# A minibinder for a Fibrobacter major paralogous domain-containing protein

This site asks a small binder to cover aromatic and aliphatic side chains while accommodating the charged groups among them, which are costly to bury without a partner. It belongs to a major paralogous domain-containing protein from an unclassified Fibrobacter.

Target sequence, possibly a single domain: MKNQIRLLWVTLALVAFAACSDDNSIGPHNYTVGSFTDERDGETYRTVEIGNQEWMTENLRYNAKGSVCFDYGNANCKIYGRLYRWSIAMDSSEMVPCGDGVTCDLADSLTQPHVQGVCPNGWRLPTYSDWLTLLKKDGLKAPDLDVKYYGFQRTDGSFNRFGLSACFTCSTESNADWAYHFSFSPDMYDSTGVPYYDVKTGACSIRCVRDI

Starting binder: MSKEKKKAKKKAKELKKEYEELIKSGKATEEELEELNKALHELRKYLEDNDIDIDEIDKEYGNLFAFAFF

Predicted starting complex, target first:
């Protein structure tokens, strides 16, 4: 009974945002909301200010080569955003290789470099440390970033965990085969996010951040 | 049920409880979180080495690996 009521409320909240409500607060911490338009494709994203940073509260929709829509459905990209393998998120190339089986050519692996990757100009991928700061200082919950549980793509190309998981790419590398991500699940800690590292060949959502 | 699968389920349950306690404490250090991430990685490798379905373990223990890709 409570699960069906929760599903109805989530649906109503999505409809309310589609109605362009003037409520500029999202989540239990009531962070100030903003907006950003990506000049590359004209897509607009809602944002929130958290400390000295501004975070997107919608998944990146930028059509980077090799990014995918959930279930390969083109319409899903508009609703869910796109899914990016780590090398695509990092904007890997032959000149700057950064992907599965290849450590990124970063001067110091102890440093968490700020990487624009596929984020818009003036924005960057979050580092592992960015996510840990949110987790530690404010007890970040999924509603604070308007997280929706749109799942991910596994290495074998299958799509999984729709309604059960949201995973977000970090620019932080663990090793040649692994990279960090920050993930949410409604089944854990009442929508509290968790950090984890995994293979670079799965595809996750992106929430870009910028320093303000 | 195989000995390996029973061991994996027990470890998954322990790790989920540790993660819950660390996050709820509000005092988790980077070192504690990294140790927990290391333990989750070791469990995942154990599952792979023994051909144990990660989805079966993850479904039973609150999607501990549901947001992992493999």
């Amino acid at each position: 009974m409570k699960n069906q009521i929760r599903l109805l409320w989530v649906t109503l909240a999505l409809v309310a945002f589609a109605a362009c409500s003037d409520d500029n607060s999202i989540g239990p911490h009531n962070y100030t909301v903003g907006s950003f338009t990506d000049e590359r494709d004209g897509e607009t994203y809602r944002t929130v200010e958290i400390g000295n940073q501004e975070w997107m509260t919608e998944n990146l929709r930028y059509n980077a080569k090799g990014s995918v829509c959930f279930d390969y459905g083109n319409a899903n990209c508009k609703i869910y955003g796109r899914l990016y393998r780590w090398s695509i998120a990092m904007d890997s190339s032959e000149m700057v290789p950064c992907g599965d089986g290849v450590t990124c050519d970063l001067a110091d692996s102890l440093t968490q470099p700020h990487v624009q990757g596929v984020c818009p100009n003036g924005w960057r991928l979050p580092t592992y440390s960015d996510w840990l700061t949110l987790l530690k200082k404010d007890g970040l919950k999924a509603p604070d970033l308007d997280v929706k549980y749109y799942g991910f793509q596994r290495t074998d190309g299958s799509f999984n965990r729709f309604g059960l998981s949201a995973c977000f790419t970090c620019s932080t590398e663990s090793n040649a085969d692994w990279a960090y991500h920050f993930s949410f699940s409604p089944d854990m800690y009442d929508s509290t996010g968790v950090p984890y590292y995994d293979v670079k060949t799965g595809a996750c959502s992106i929430r870009c951040v910028r320093d303000i | 049920m195989s000995k390996e699968k029973k061991k994996a389920k027990k470890k998954a349950k322990e790790l989920k409880k540790e993660y819950e306690e660390l996050i709820k404490s509000g005092k988790a250090t980077e070192e504690e979180l990294e140790e927990l991430n290391k333990a989750l990685h070791e469990l995942r490798k154990y599952l792979e080495d023994n051909d144990i379905d990660i989805d079966e373990i993850d479904k039973e223990y609150g999607n501990l690996f549901a947001f992992a890709f493999f």

The binder has 70 residues, forming three helices and a loop-like C-terminal tail. All structures and outcomes here are computed predictions, not measurements. Each candidate is made from, and compared with, the baseline, the best design up to that point.

## I23K, A28V, A68L and F70M

These substitutions give a predicted loss, and the model cannot place the binder reliably. In the baseline, Ile23 of helix 1 rests against target Leu135, Tyr189 and Thr192. Lysine may suit that largely nonpolar patch poorly, but the loop substitutions could also be responsible.

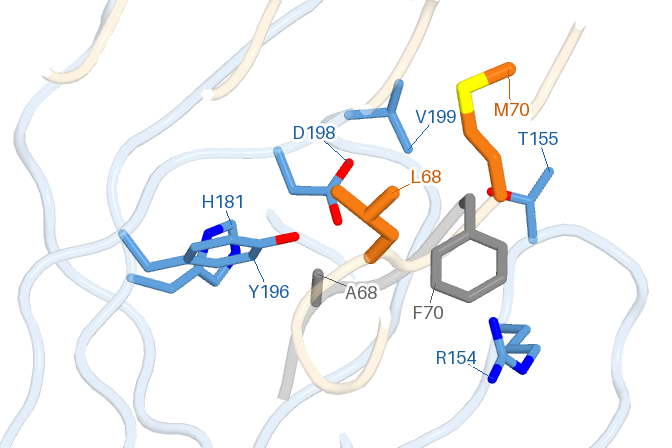
F70M and A68L near target Thr155, Tyr196 and Asp198, with old side chains gray, new ones orange and target residues blue. Throughout, dashed lines are the polar contacts of just the one model drawn; a bond that most other predictions lack is treated as absent in the text.

## Y19H and D58G

Predicted binding is reduced, and the docking becomes uncertain. Binder Tyr19 in helix 1 normally meets target Tyr189, while Asp58 in helix 3 pairs with target Arg161. The substitutions shrink the ring and remove the charge, and glycine may also loosen the helix.

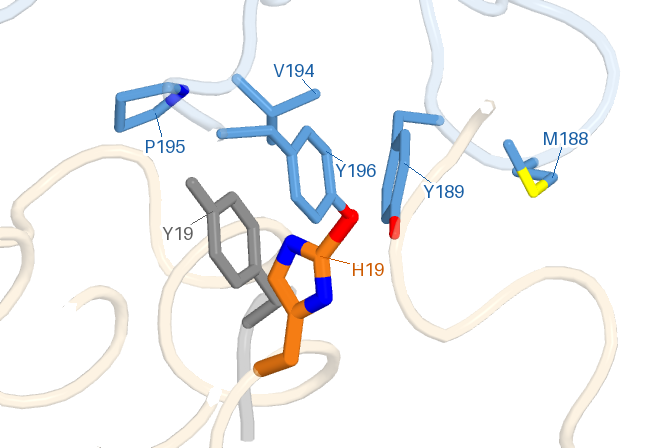
Y19H near target Met188, Tyr189 and Val194.

## E21K and L64F

This pair brings a predicted gain and becomes the baseline. In the tail, Leu64 contacts target Met188, whereas the larger Phe64 also reaches Tyr189. Binder Ala66 gains contact with target Leu164. Position 21 in helix 1 has no stable partner before or after, so phenylalanine is the likelier cause, though it is not tested alone.

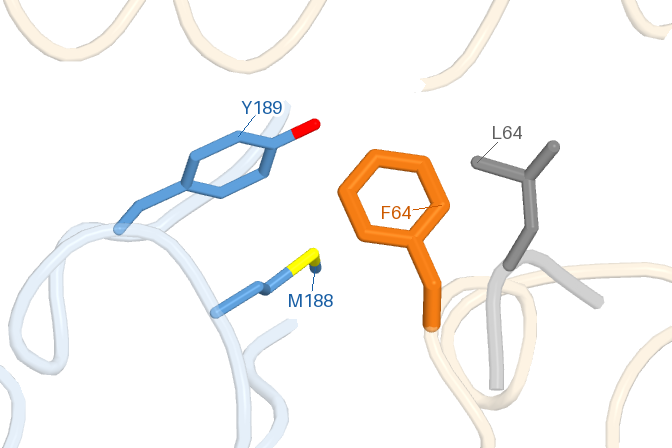
L64F beside target Met188 and Tyr189, with the old binder overlaid on the new pose.

## L40V, D58N and A68F

The modelled interaction gets much weaker, with no dependable placement. Binder Leu40 in helix 2 and Ala68 in the tail both adjoin target Tyr196, so shrinking one and enlarging the other may spoil that fit. Asn58 also lacks the charge for a salt bridge to target Arg161.

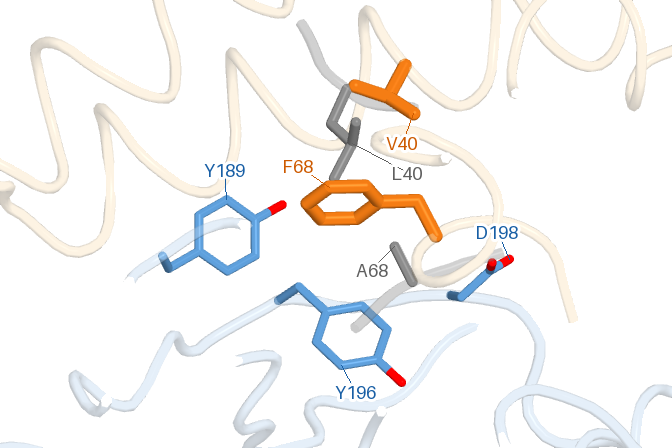
A68F and L40V near target Tyr189, Tyr196 and Asp198.

## D55E, A66N and F69I

By the model, this candidate is less likely to bind, and its position is unresolved. Baseline Asp55 in helix 3 pairs with target Arg154 and Arg161, while tail residues Ala66 and Phe69 make backbone hydrogen bonds. A longer acid or reshaped tail could disturb this arrangement.

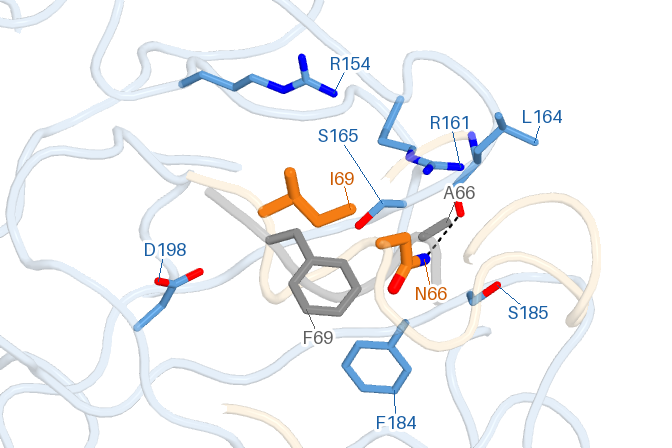
A66N and F69I near target Arg154, Leu164, Ser165 and Asp198.

## K11Q, E32K, E34D and N37T

Predicted binding is improved, and all four substitutions carry forward. In helix 2, Glu34 lies against target Tyr197, whereas the shorter Asp34 hydrogen-bonds to it. Thr37 stays against target Tyr196 and Tyr197 but lacks the bond Asn37 makes to the latter's backbone. Binder positions 11 and 32 have no lasting contact. The shorter side chains may fit better, but none is tested separately.

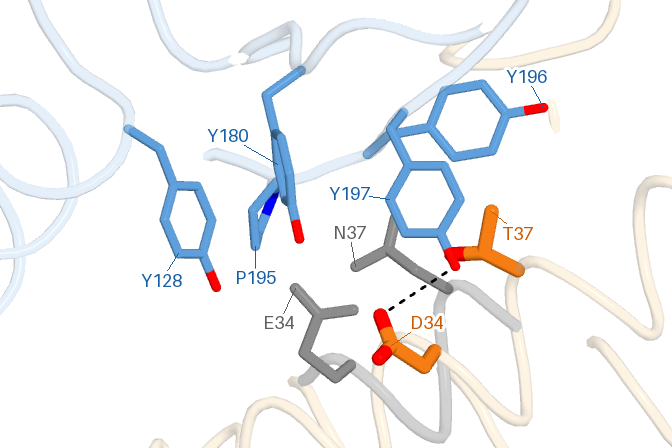
N37T and E34D near target Tyr180, Tyr196 and Tyr197.

## F70P

Proline at the tail's end is predicted to bind more weakly. Phe70 occupies a target pocket lined by Phe152, Cys167, His181, Asp198, Gly202 and Cys204. Pro70 reaches only part of that lining and loses the backbone hydrogen bond to Asp198, plausibly because it is smaller and has no amide hydrogen.

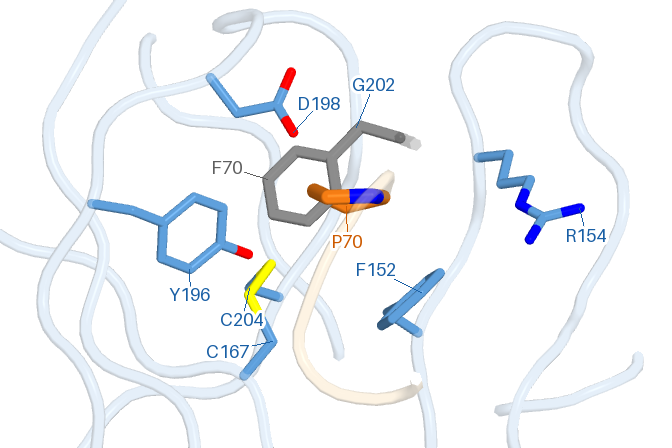
F70P among target Phe152, Cys167, Asp198 and Cys204.

## L33F

Phenylalanine here in helix 2 gives a large predicted gain and joins the baseline. Leu33 reaches only target Pro195, while Phe33 also meets Leu132, Leu135 and Val194. The ring appears to fill a hydrophobic space between the target's helix and strand, outweighing the lost hydrogen bond from binder Asp34 to target Tyr197.

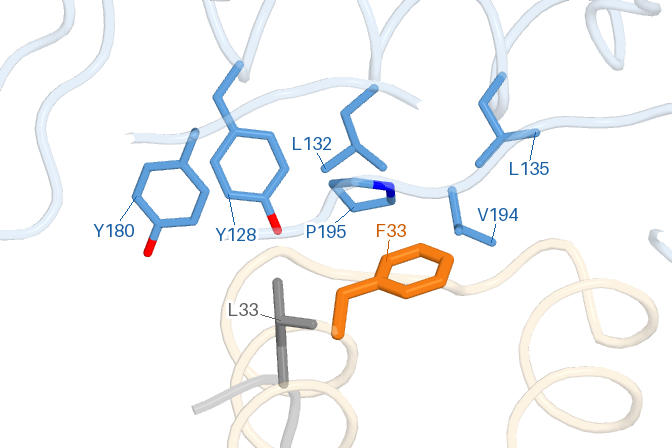
L33F among target Leu132, Leu135, Val194 and Pro195.

## A28Y, E30K and F69I

The modelled interaction gets stronger, and all three are kept. Loop residue Tyr28 lies against target Leu135 and Lys136, where alanine only grazes the surface. Lys30 in helix 2 trades glutamate's hydrogen bonds to target Gln112 and Tyr128 for one to Tyr180.

Phe69 contributes backbone bonds, but Ile69 also enters the pocket around target Phe152 previously occupied by binder Phe70. F69I also appears in an earlier predicted loss, so its value may depend on the surrounding sequence.

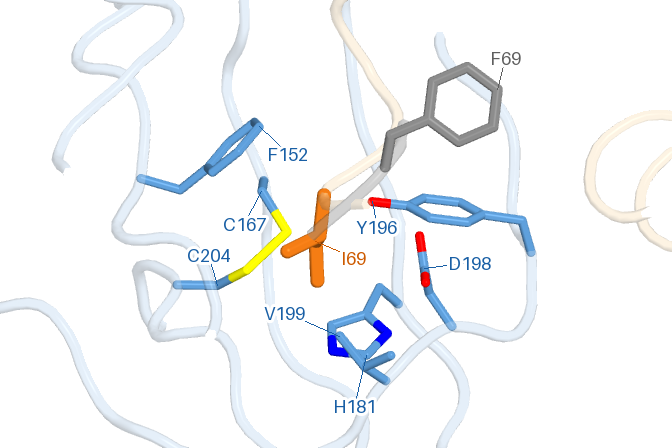
F69I among target Phe152, Cys167, His181 and Cys204.

## Y19G, K30V and A68L

Together these produce a large predicted loss. Gly19 gives up tyrosine's contact with target Val194 and may destabilize helix 1. Val30 keeps target Tyr128 but no longer reaches Tyr180. Leu68 makes fuller contact with target Tyr196 than alanine does, without rescuing the combination.

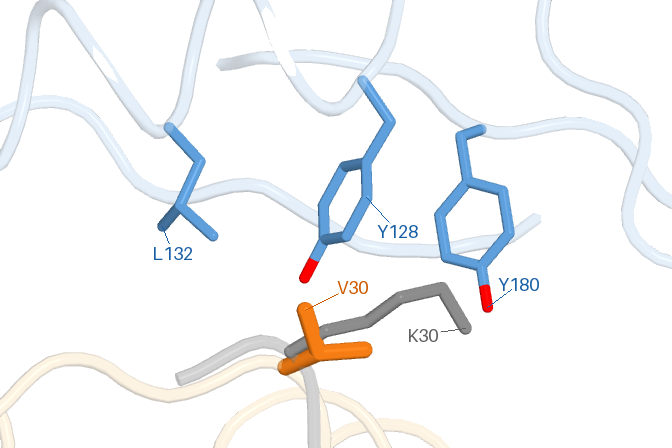
K30V near target Tyr128, Leu132 and Tyr180.

## A66N

This tail substitution reduces predicted binding. Asn66 adds hydrogen bonds to target Ser185 and Asp187 but loses alanine's contact with Leu164, and binder Ile23 and Lys24 shed contacts too. The new bonds may not repay the lost packing and the cost of taking an amide out of water.

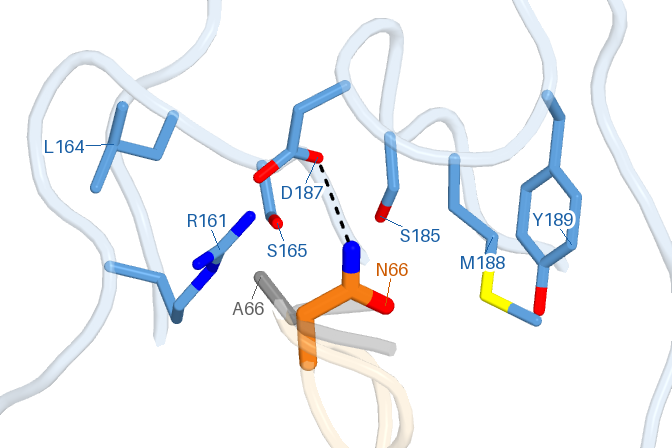
A66N near target Leu164, Ser185 and Asp187.

## A66N and F67G

The pair is less likely to bind, by the model. Asn66 now bonds to target Arg154 and Asn160. Gly67 only skims the surface, losing phenylalanine's packing against target Ser183, Met188, Val194 and Tyr196 along with its backbone bonds. That probably loosens the tail, although A66N alone is already unfavorable.

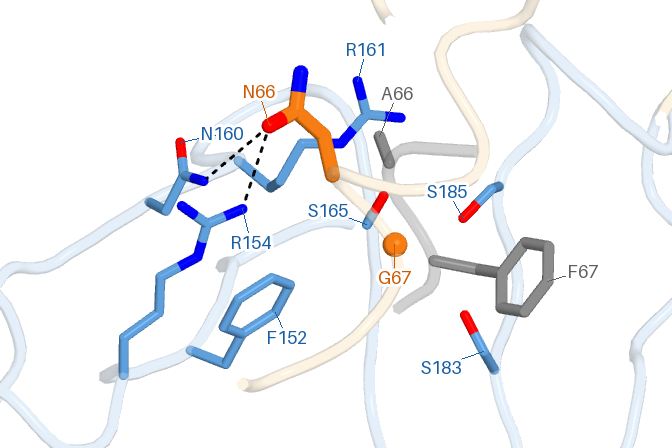
F67G and A66N near target Arg154, Asn160 and Ser183.

## K30E and F33E

Predicted binding is sharply reduced, and no reliable arrangement emerges. Glu33 would put a charge in the hydrophobic space that Phe33 fills. This is the likelier problem, since earlier baselines tolerate Glu30, though losing lysine's bond to target Tyr180 may contribute.

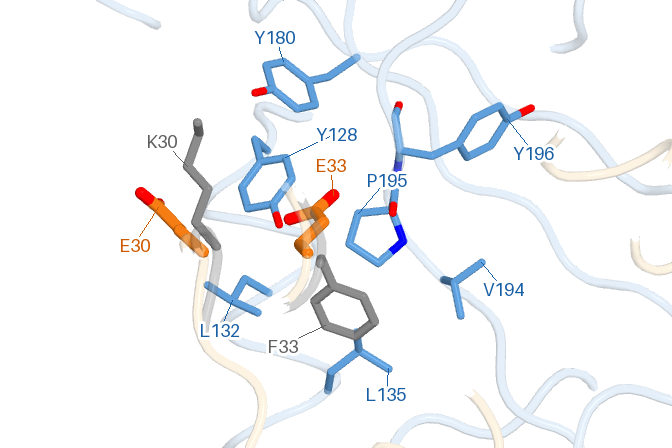
F33E and K30E near target Leu132, Leu135 and Tyr180, with the variant overlaid on the earlier pose.

## Y19Q, Y28R and F70Y

This candidate is predicted to bind far more weakly. Gln19 still meets target Val194, and Arg28 bonds to the backbone of target Leu135 but leaves Lys136. Tyr70 touches target Val199 and loses the backbone bond to Asp198. Binder Ile23 and Phe64 both leave target Met188, suggesting a broad disturbance with no single identifiable cause.

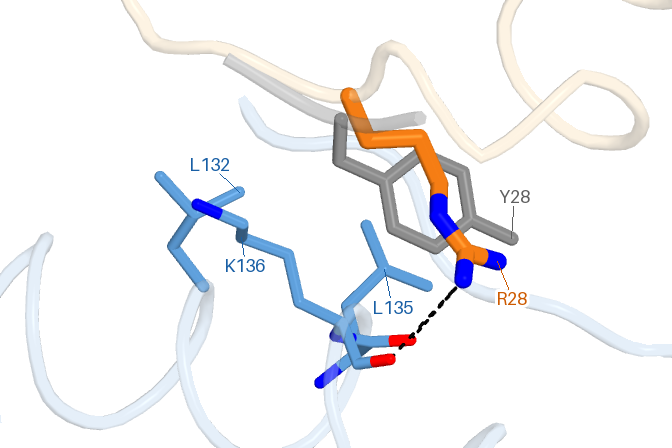
Y28R near target Leu132, Leu135 and Lys136.

## F33L

With leucine restored, the modelled interaction gets weaker. Binder position 33 keeps target Pro195 but loses Leu132, Leu135 and Val194. The reversal supports the inference that hydrophobicity needs to come with the ring's size and reach.

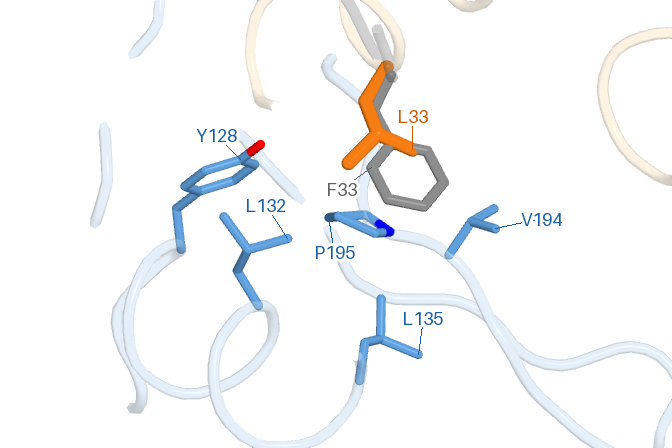
F33L among target Leu132, Leu135, Val194 and Pro195.

## D34S, K38E, D55I and D58E

The result is a large predicted loss, with the binder's placement uncertain. Ile55 cannot reproduce aspartate's salt bridges to target Arg154 and Arg161, and Glu58 lengthens the neighboring acid. The helix 2 substitutions may also upset contacts with target Tyr180 and Tyr197, so either region could be responsible.

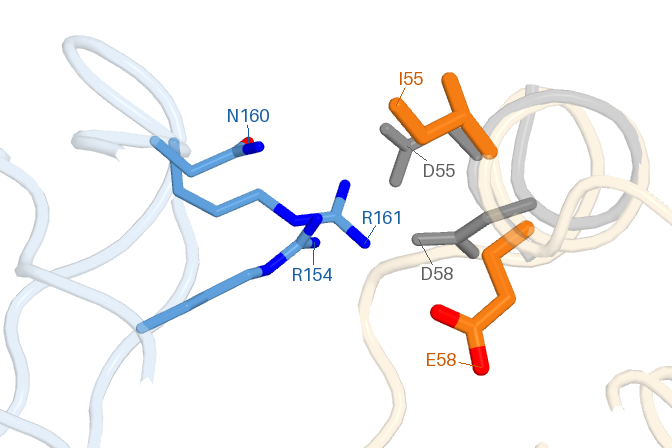
D55I and D58E near target Arg154, Asn160 and Arg161, with the variant overlaid on the earlier pose.

## E35A

Predicted binding is essentially unchanged, and the baseline keeps Glu35. Neither side chain at this helix 2 position engages the target consistently, which probably explains the tolerance.

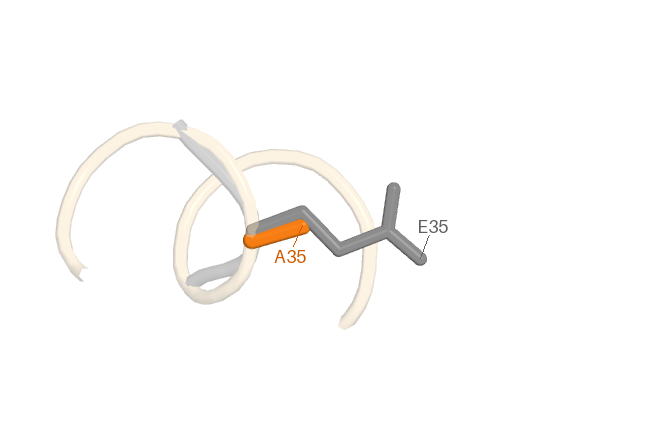
E35A, with no target residue close enough to draw.

## L36A and A66N

These substitutions weaken the modelled interaction. Position 36 in helix 2 has no stable target contact either way. Asn66 keeps alanine's contacts and adds a hydrogen bond to target Arg161, while binder Asn63 leaves target Leu164. The contacts do not clearly explain the loss.

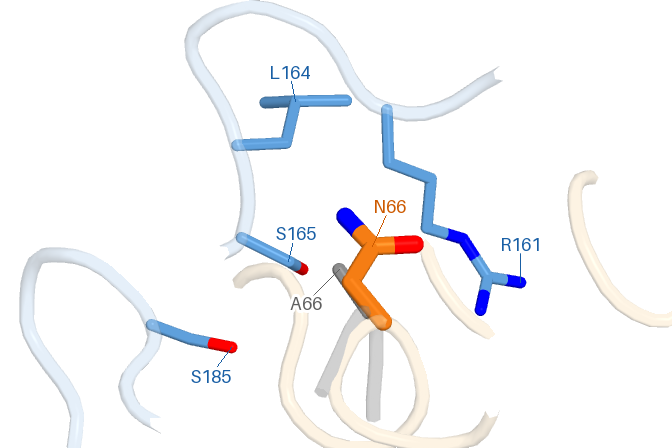
A66N near target Arg161, Leu164 and Ser165.

## What the predictions favor

The best design is the candidate that adds A28Y, E30K and F69I to the retained K11Q, E21K, E32K, L33F, E34D, N37T and L64F. It is predicted to bind far more tightly than the start, with a confidently modelled interface.

Final binder: MSKEKKKAKKQAKELKKEYEKLIKSGKYTKEKFDELTKALHELRKYLEDNDIDIDEIDKEYGNFFAFAIF

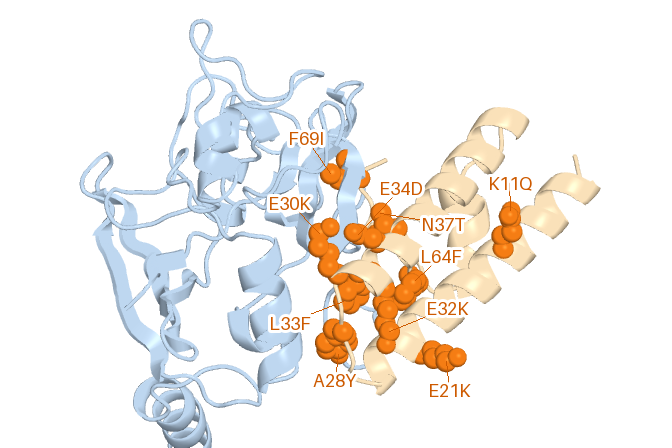
The final complex, with the target pale blue, the binder pale orange and side chains that differ from the start as orange spheres.

The predictions most clearly favor a large aromatic side chain at binder position 33, spanning target Leu132, Leu135, Val194 and Pro195. They also favor a nonpolar tail, with Phe64 and Phe67 against target Met188, a small Ala66 beside target Leu164, and Ile69 in the pocket around target Phe152. The tail's backbone supplies hydrogen bonds as well.

Other preferences rest on contacts and combined substitutions, so they are less certain. Binder Tyr19, Ile23 and Tyr28 extend the hydrophobic coverage, while Lys30 and Asp34 offer polar partners to target Tyr180. Binder Asp55 and Asp58 complement the target's Arg154 and Arg161 patch, and binder Arg44 pairs with target Asp198.

The predictions argue against leucine or an acid at binder position 33 and proline at 70. Every candidate that introduces glycine, removes the charge at 55 or 58, or enlarges Ala68 also fares worse, though always alongside other changes. Asparagine at 66 is disfavored even when it adds hydrogen bonds.